User: A lone tryptophan sits on a loop in a mostly helical site on pyrrolidone-carboxylate peptidase from Cyanophyceae. What does a minibinder need to fit there?

The target sequence is: MLLTTFAPWRAHQISNAADDLIVHLQRQQQIPAGTTVLRQIPVSFELAPLRVMAKLVELRPPVVVCCGMAEKRSYLHLERYGKGEDGALETSLPLDSLLVDTHVTAISDCAGTYVCNHLYYRLLGAIAQYHWPTQALFVHIPPLTPVTQPLLAHDLALILQRLGSLKP

The starting binder is: QKYRFSDKTGNLTLDELVDLATDFFKKTDSPTSVDFYQLSDDTFVFVFRNKDGTLVFVYDLDGDDDDDPLVYVIELD

Computed backbone of the complex, before any changes:
């Protein structure tokens, strides 16, 4: 599995909530064995696809999971679609099965209009166009608080374990 | 159009590729685009465009060494 996080994208930010949560799971040894973690990819329409796709074609993993922060959300969101100029592209992953026993996770139908959605659209587009065996998911992570972090960590760890068990 | 061939002996890391692309985009405030192509099972191309030119990365996993990909950089005016 390839697992990615974005760098902070605002001048006042020291870190990114998605990256912070992944670091927390690494420290708790809750990232599946054999996972390559690519942290702090640039928040750039051009550079994010380069960074992730170059690593993806090198590793050719069964699944790629990209994580980004969603400042205005309260739930962890599994994104169903990446949207672009040619319409919407849907993940091939069984999102409803990934939600089982989660507490603060939902499916989202819109990843927004910025770098997160653009990266997702480009990944899904390449997989479809070139018939890659890799499946892709984008996960939006809300801001972390002392109250919410344990619930978000539980849900993300459960989802990553399920995704880490997938075969090509 | 001018072509500048970059013959890579050894390996560019992903960070080095990102640095090259960053420098290309810093030269302009104009809209930019990126396209991705798979030419074969082991050959991939990124095409980066701005108002002033085109930067092409050819990423070849089937290079001279099984452990290390080759990267060629082509600059177009």
């Amino acid at each position: 599995m390839l697992l990615t996080t974005f760098a902070p994208w605002r001048a006042h930010q020291i870190s990114n909530a998605a990256d912070d949560l992944i670091v927390h799971l690494q420290r708790q040894q809750q990232i599946p064995a054999g996972t390559t973690v690519l942290r702090q990819i640039p928040v750039s329409f051009e550079l994010a696809p380069l960074r992730v796709m170059a690593k993806l074609v090198e590793l050719r993993p069964p699944v790629v999971v990209c994580c980004g922060m969603a400042e205005k959300r309260s739930y962890l969101h599994l994104e169903r679609y990446g949207k672009g100029e040619d319409g919407a592209l849907e993940t091939s992953l069984p999102l409803d099965s990934l939600l089982v026993d989660t507490h603060v996770t939902a499916i989202s139908d819109c990843a927004g209009t910025y770098v997160c959605n653009h990266l997702y659209y480009r990944l899904l587009g390449a997989i479809a166009q070139y018939h890659w065996p890799t499946q892709a998911l984008f996960v939006h992570i809300p801001p972390l608080t002392p109250v919410t972090q344990p619930l978000l960590a539980h849900d993300l760890a459960l989802i990553l374990q399920r995704l880490g068990s997938l075969k090509p | 159009q001018k072509y500048r061939f970059s013959d890579k002996t050894g390996n560019l890391t992903l960070d080095e590729l990102v640095d090259l692309a960053t420098d290309f985009f810093k030269k302009t405030d104009s809209p930019t685009s990126v396209d991705f192509y798979q030419l074969s099972d082991d050959t991939f191309v990124f095409v980066f465009r701005n108002k002033d030119g085109t930067l092409v990365f050819v990423y070849d996993l089937d290079g001279d060494d099984d452990d290390d990909p080759l990267v060629y950089v082509i600059e177009l005016d």

Advisor: The structures and effects on binding here come from a predictive model, so they are presumably sensible estimates, but none is a measurement. Each step is compared with the template, meaning the best design so far. That is initially the starting binder, which has no reliable placement on the target.

User: What does L14I do in the binder's first helix?

Advisor: It is predicted to be harmless but no help, so the template stays. The side chain remains hydrophobic, with its branch closer to the backbone, and neither version docks convincingly.

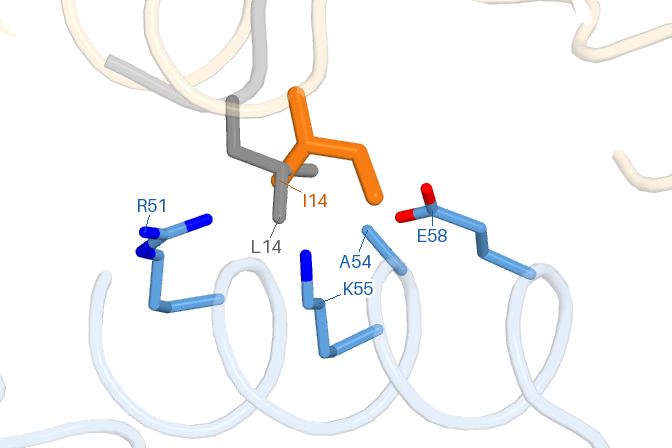
L14I is shown with the old side chain gray, the new one orange, and target Arg51, Ala54, Lys55 and Glu58 blue. Each close-up shows one of several predicted models, with close polar atoms joined by dashes; the text goes by what most predictions agree on, which may be fewer bonds.

User: And D35G, in the second strand?

Advisor: It scores below the template and is dropped. There are no dependable contacts to compare, but glycine's flexibility may loosen the strand.

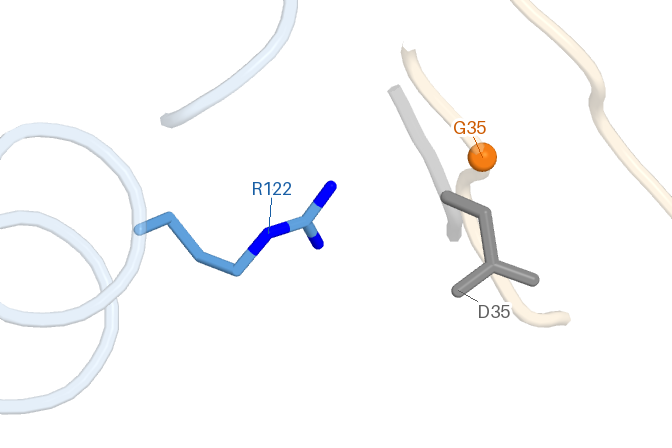
D35G appears beside target Arg122.

User: What about L14E/V34P?

Advisor: The pair scores about level with the template and is not kept, although it does settle on the target. Binder Glu14 lies against target Arg51 and forms a salt bridge with Lys55, a gain perhaps offset by the like charge of nearby Glu58. In the second strand, binder Pro34 touches target Glu46 and makes a backbone hydrogen bond to Arg122.

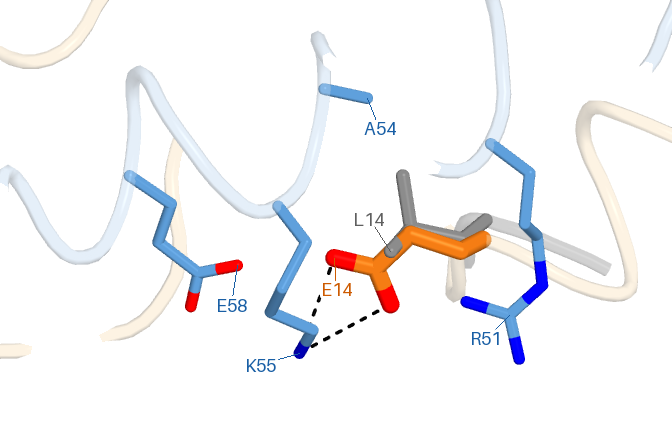
L14E is drawn with target Arg51, Ala54, Lys55 and Glu58.

User: How does the loop substitution D42N fare?

Advisor: Predicted binding is essentially unchanged, and so is the template. The binder's neutral Asn42 hydrogen-bonds to target Arg60, without any evident advantage.

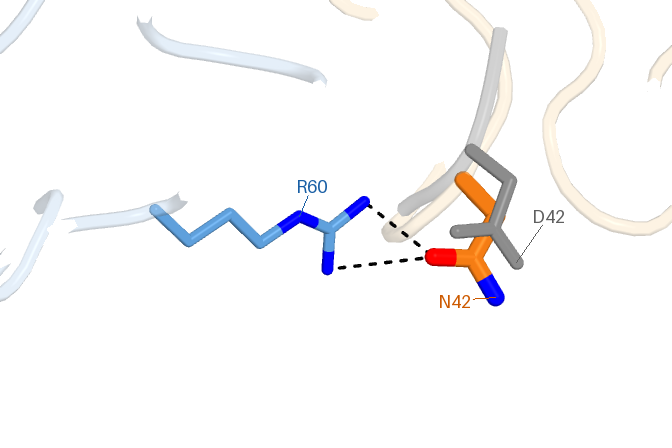
D42N is shown near target Arg60.

User: And D15E, in the first helix?

Advisor: It is expected to be neither a stronger nor a weaker binder, and is set aside. The acidic side chain grows by one carbon, and the binder's placement remains uncertain.

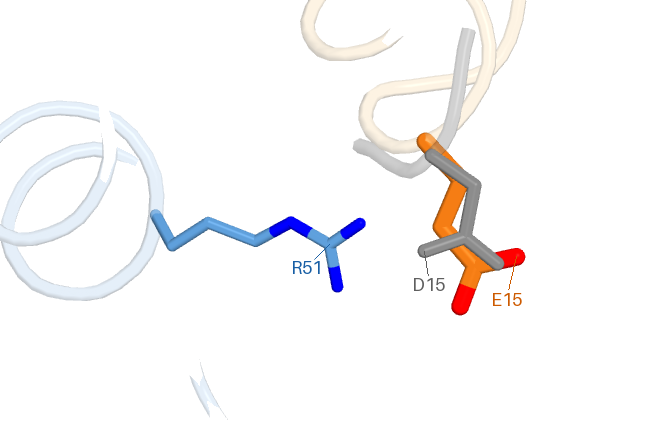
D15E appears with target Arg51.

User: What happens with K27R, in the same helix?

Advisor: It is predicted to boost binding and becomes the template. The binder now has a defined position, yet its Arg27 makes no lasting contact with the target, so contacts do not explain the gain. Arginine keeps the positive charge and might steady the binder's own fold.

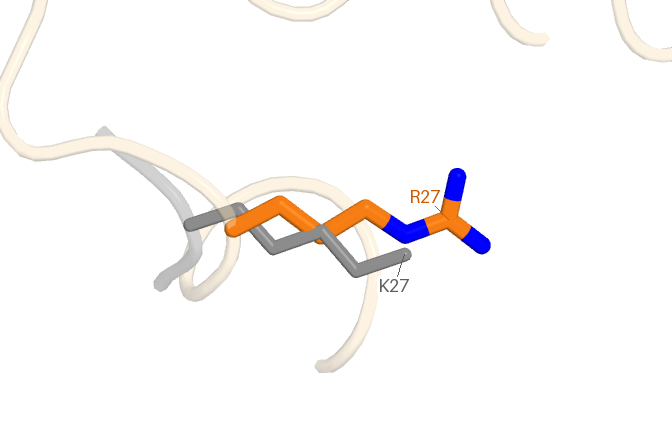
K27R is shown with no target residue close enough to draw.

User: What about Q38V/F46Y?

Advisor: The pair is predicted to be very harmful and is discarded. In the template, binder Gln38 rests on target Tyr130, makes a backbone hydrogen bond to it, and also hydrogen-bonds to Trp132. Binder Phe46, in the third strand, covers target Leu50, Met53 and Ala54. The variant no longer docks reliably. Valine removes a polar side chain and tyrosine brings a hydroxyl to a nonpolar patch, so either could be responsible.

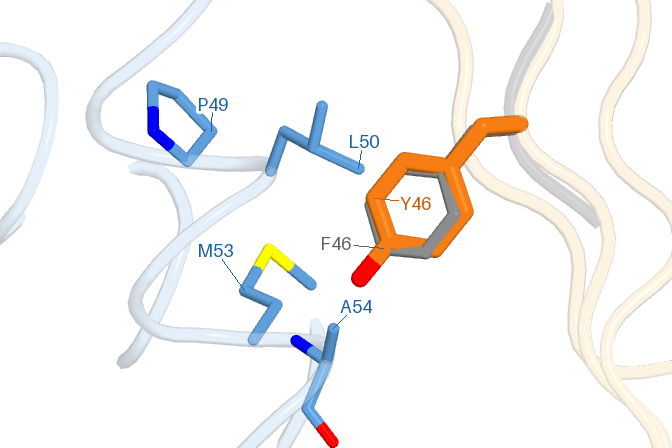
F46Y is laid onto the earlier design's pose beside target Pro49, Leu50, Met53 and Ala54.

User: And A21N/Y37P?

Advisor: This variant scores far below the template, which stays. Binder Ala21 only grazes target Leu47 and Leu50, as binder Tyr37 does target Tyr130, yet replacing both leaves no clear placement. Asparagine may be too polar beside the leucines, or proline may disrupt the second strand by removing a backbone hydrogen-bond donor.

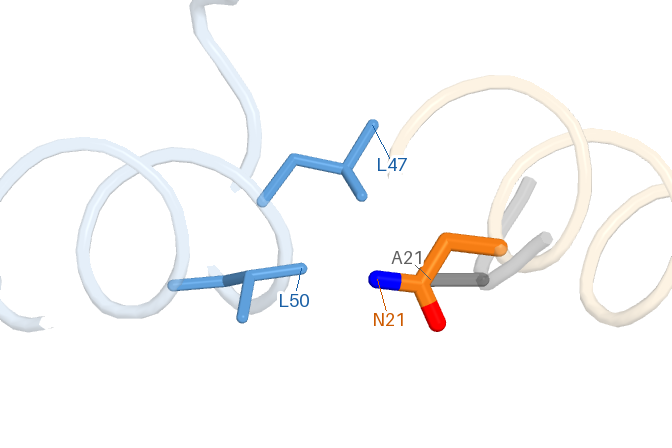
A21N is overlaid on the earlier design's pose near target Leu47 and Leu50.

User: What does V34M do?

Advisor: The design is predicted to bind more tightly, and the substitution is carried forward. Binder Met34 keeps valine's contact with target Glu46 and the backbone hydrogen bond to Arg122, while also reaching Pro49. Its longer, flexible side chain probably fills that space better. Elsewhere, binder Phe48 meets target Glu46, while binder Phe44 leaves target Trp132.

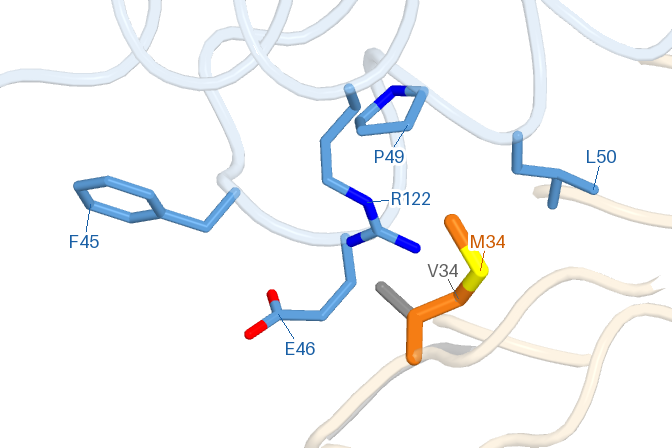
V34M is drawn among target Phe45, Glu46, Pro49, Leu50 and Arg122.

User: How about M34L/F36Y?

Advisor: It is predicted to diminish binding sharply and is rejected. The template has those Met34 contacts, plus binder Phe36 nestled against target Met53, Tyr130 and Trp132, whereas the variant has no trustworthy arrangement. Branched leucine may fit poorly, or the new hydroxyl may be costly to bury; this step cannot separate the two.

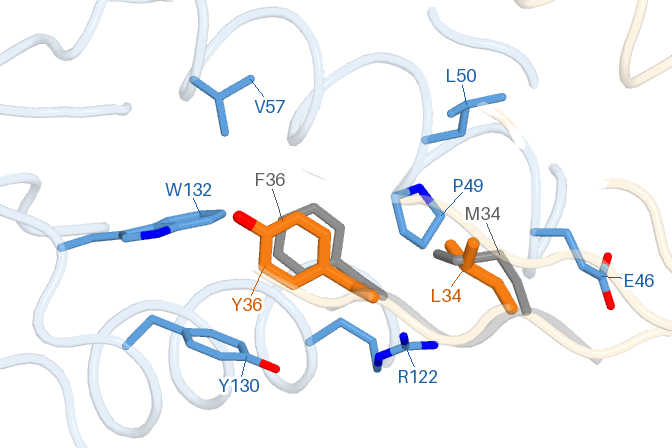
M34L/F36Y appears with target Glu46, Pro49, Leu50, Val57, Arg122, Tyr130 and Trp132.

User: What if two earlier substitutions are combined, as L14I/D42N?

Advisor: Together they are predicted to be helpful, and both enter the template. Binder Ile14 retains leucine's contacts with target Arg51 and Ala54 and adds Lys55. Binder Asn42 trades aspartate's salt bridge to target Arg60 for a hydrogen bond. Each is neutral alone in the starting binder, so the benefit may depend on the pairing or on the now settled interface.

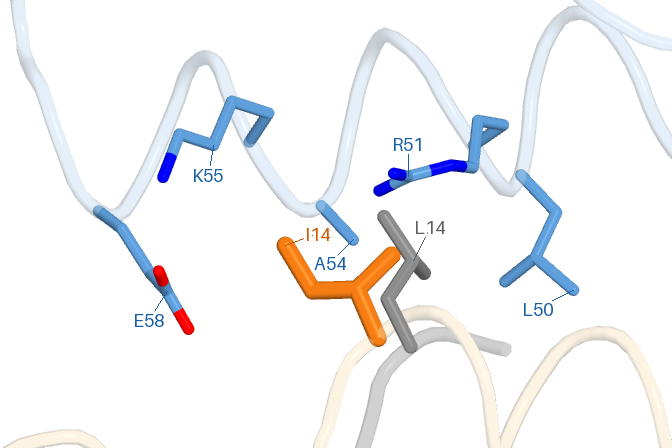
L14I is shown against target Leu50, Arg51, Ala54, Lys55 and Glu58.

User: And M34Y/F46V?

Advisor: This is expected to be a much weaker binder, so the template stands. No dependable docking remains to replace binder Met34's hold on target Glu46 and Pro49, or binder Phe46's on target Leu50, Met53 and Ala54. Tyrosine could crowd the first spot, and valine could leave the second underfilled.

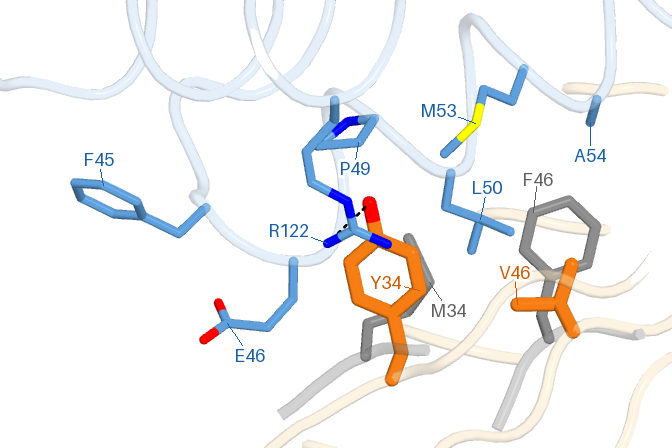
M34Y/F46V is drawn with target Phe45, Glu46, Pro49, Leu50, Met53, Ala54 and Arg122.

User: What comes of F25I/L76I?

Advisor: It scores above the template and replaces it. In the helix, binder Phe25 touches target Glu46 and Leu47, while the smaller Ile25 here touches just Leu47. Binder position 76, in the fifth strand, has no persistent target contact before or after. The contacts offer no clear explanation, and neither substitution can be credited alone.

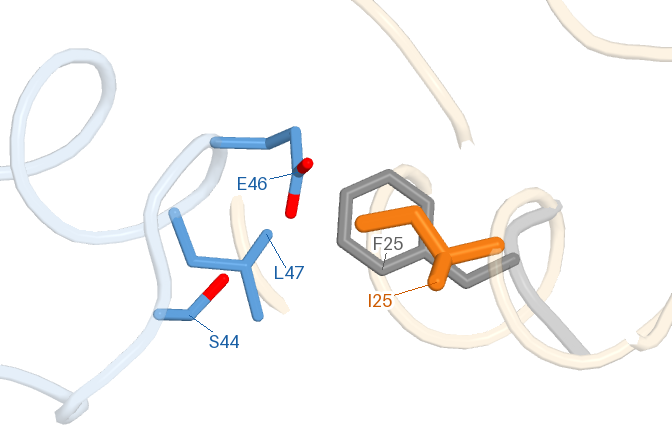
F25I appears beside target Ser44, Glu46 and Leu47.

User: What about L17R, in the first helix?

Advisor: The variant is predicted to bind far more weakly and is dropped. Binder Leu17 only brushes target Leu50, and Arg17 brushes both Leu50 and Glu58. Meanwhile, binder Ile14 loses target Lys55, and binder Val18 loses target Leu50. A long, charged side chain may disturb how the helix sits, despite the opposite charge nearby.

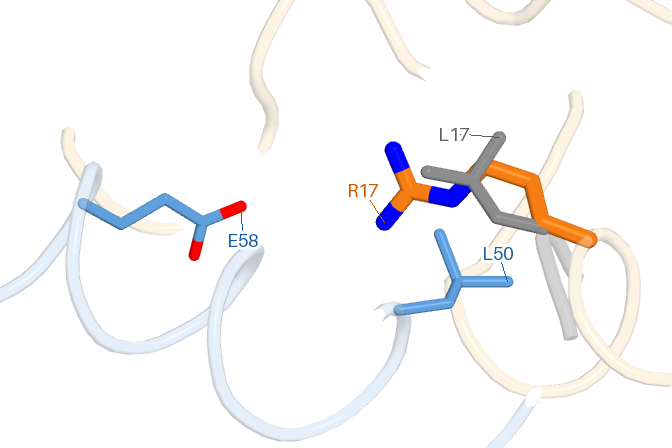
L17R is shown with target Leu50 and Glu58.

User: And D77N, at the binder's C-terminus?

Advisor: It is predicted to be harmless, with no gain, and is not adopted. Neither residue engages the target consistently, which may be why removing the charge matters little.

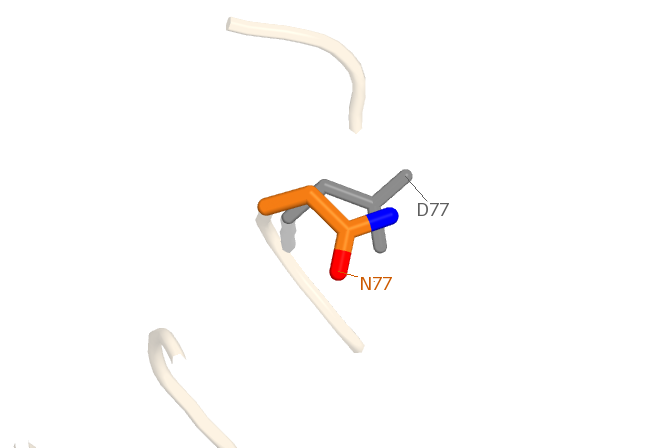
D77N appears with no target residue near enough to draw.

User: What does N50Q do in the third strand?

Advisor: It is expected to give a stronger binder and joins the template. Neither Asn50 nor Gln50 of the binder holds a target contact, but binder Ile14 now also lies against target Glu58. The effect is presumably indirect, perhaps a small shift in how the binder sits.

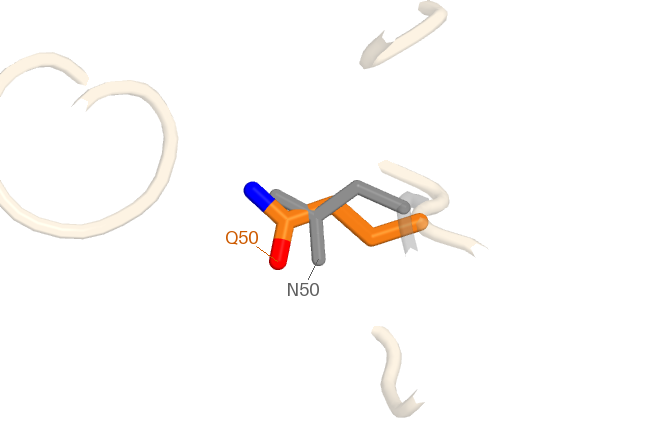
N50Q is shown without target residues, as none is close enough.

User: How does D35G fare on this template?

Advisor: It is predicted to be very harmful and is discarded. Binder Asp35 only skims target Arg122, yet with glycine the docking becomes uncertain. Both setbacks with this substitution suggest that the strand needs a less flexible residue here.

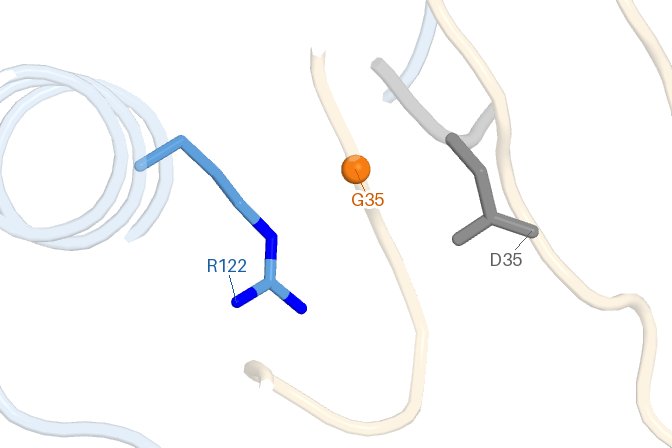
D35G is drawn next to target Arg122.

User: Which design comes out best?

Advisor: The best carries L14I/F25I/K27R/V34M/D42N/N50Q/L76I. It scores far above the start, and its interface is confidently predicted.

Its sequence is: QKYRFSDKTGNLTIDELVDLATDFIKRTDSPTSMDFYQLSDNTFVFVFRQKDGTLVFVYDLDGDDDDDPLVYVIEID

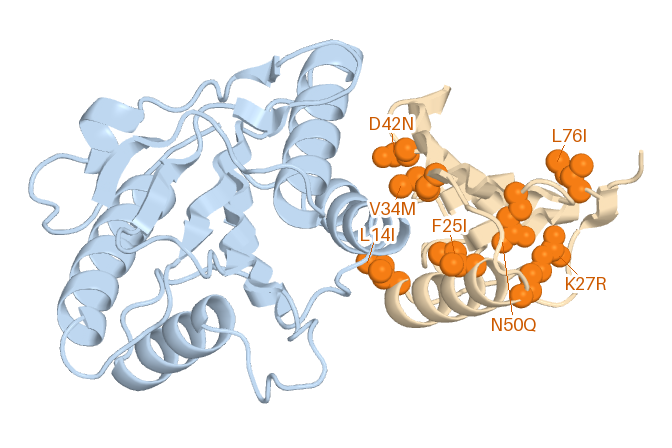
The whole final complex shows the target in pale blue and the binder in pale orange, with side chains that differ from the start as orange spheres.

User: So what does this target want from a binder?

Advisor: The predictions favor a hydrophobic center. Binder Phe46 covers target Leu50, Met53 and Ala54, and binder Phe36 meets target Met53, Tyr130 and Trp132. Binder Val18, Phe48 and Phe57 also gather on target Leu50, while binder Phe44, Tyr59 and Leu61 cover target Val57. Around them, the favored side chains are aliphatic: flexible Met34 reaching target Pro49, Ile25 over target Glu46 and Leu47 in the final complex, and Ile14 along the target helix from Arg51 to Glu58.

Polar partners complete the modelled interface. Binder Asp15 forms a salt bridge with target Arg51, and binder Gln38, Asn42 and Tyr59 hydrogen-bond to target Trp132, Arg60 and Glu58, respectively. Backbone hydrogen bonds tie binder positions 34, 38 and 41 to target Arg122, Tyr130 and Arg60.

The predictions disfavor glycine at binder position 35 and arginine at 17. They also caution against tyrosine or valine in place of the central phenylalanines where tried, leucine or tyrosine at 34, asparagine at 21, proline at 37 and valine at 38, although that evidence comes only from paired substitutions.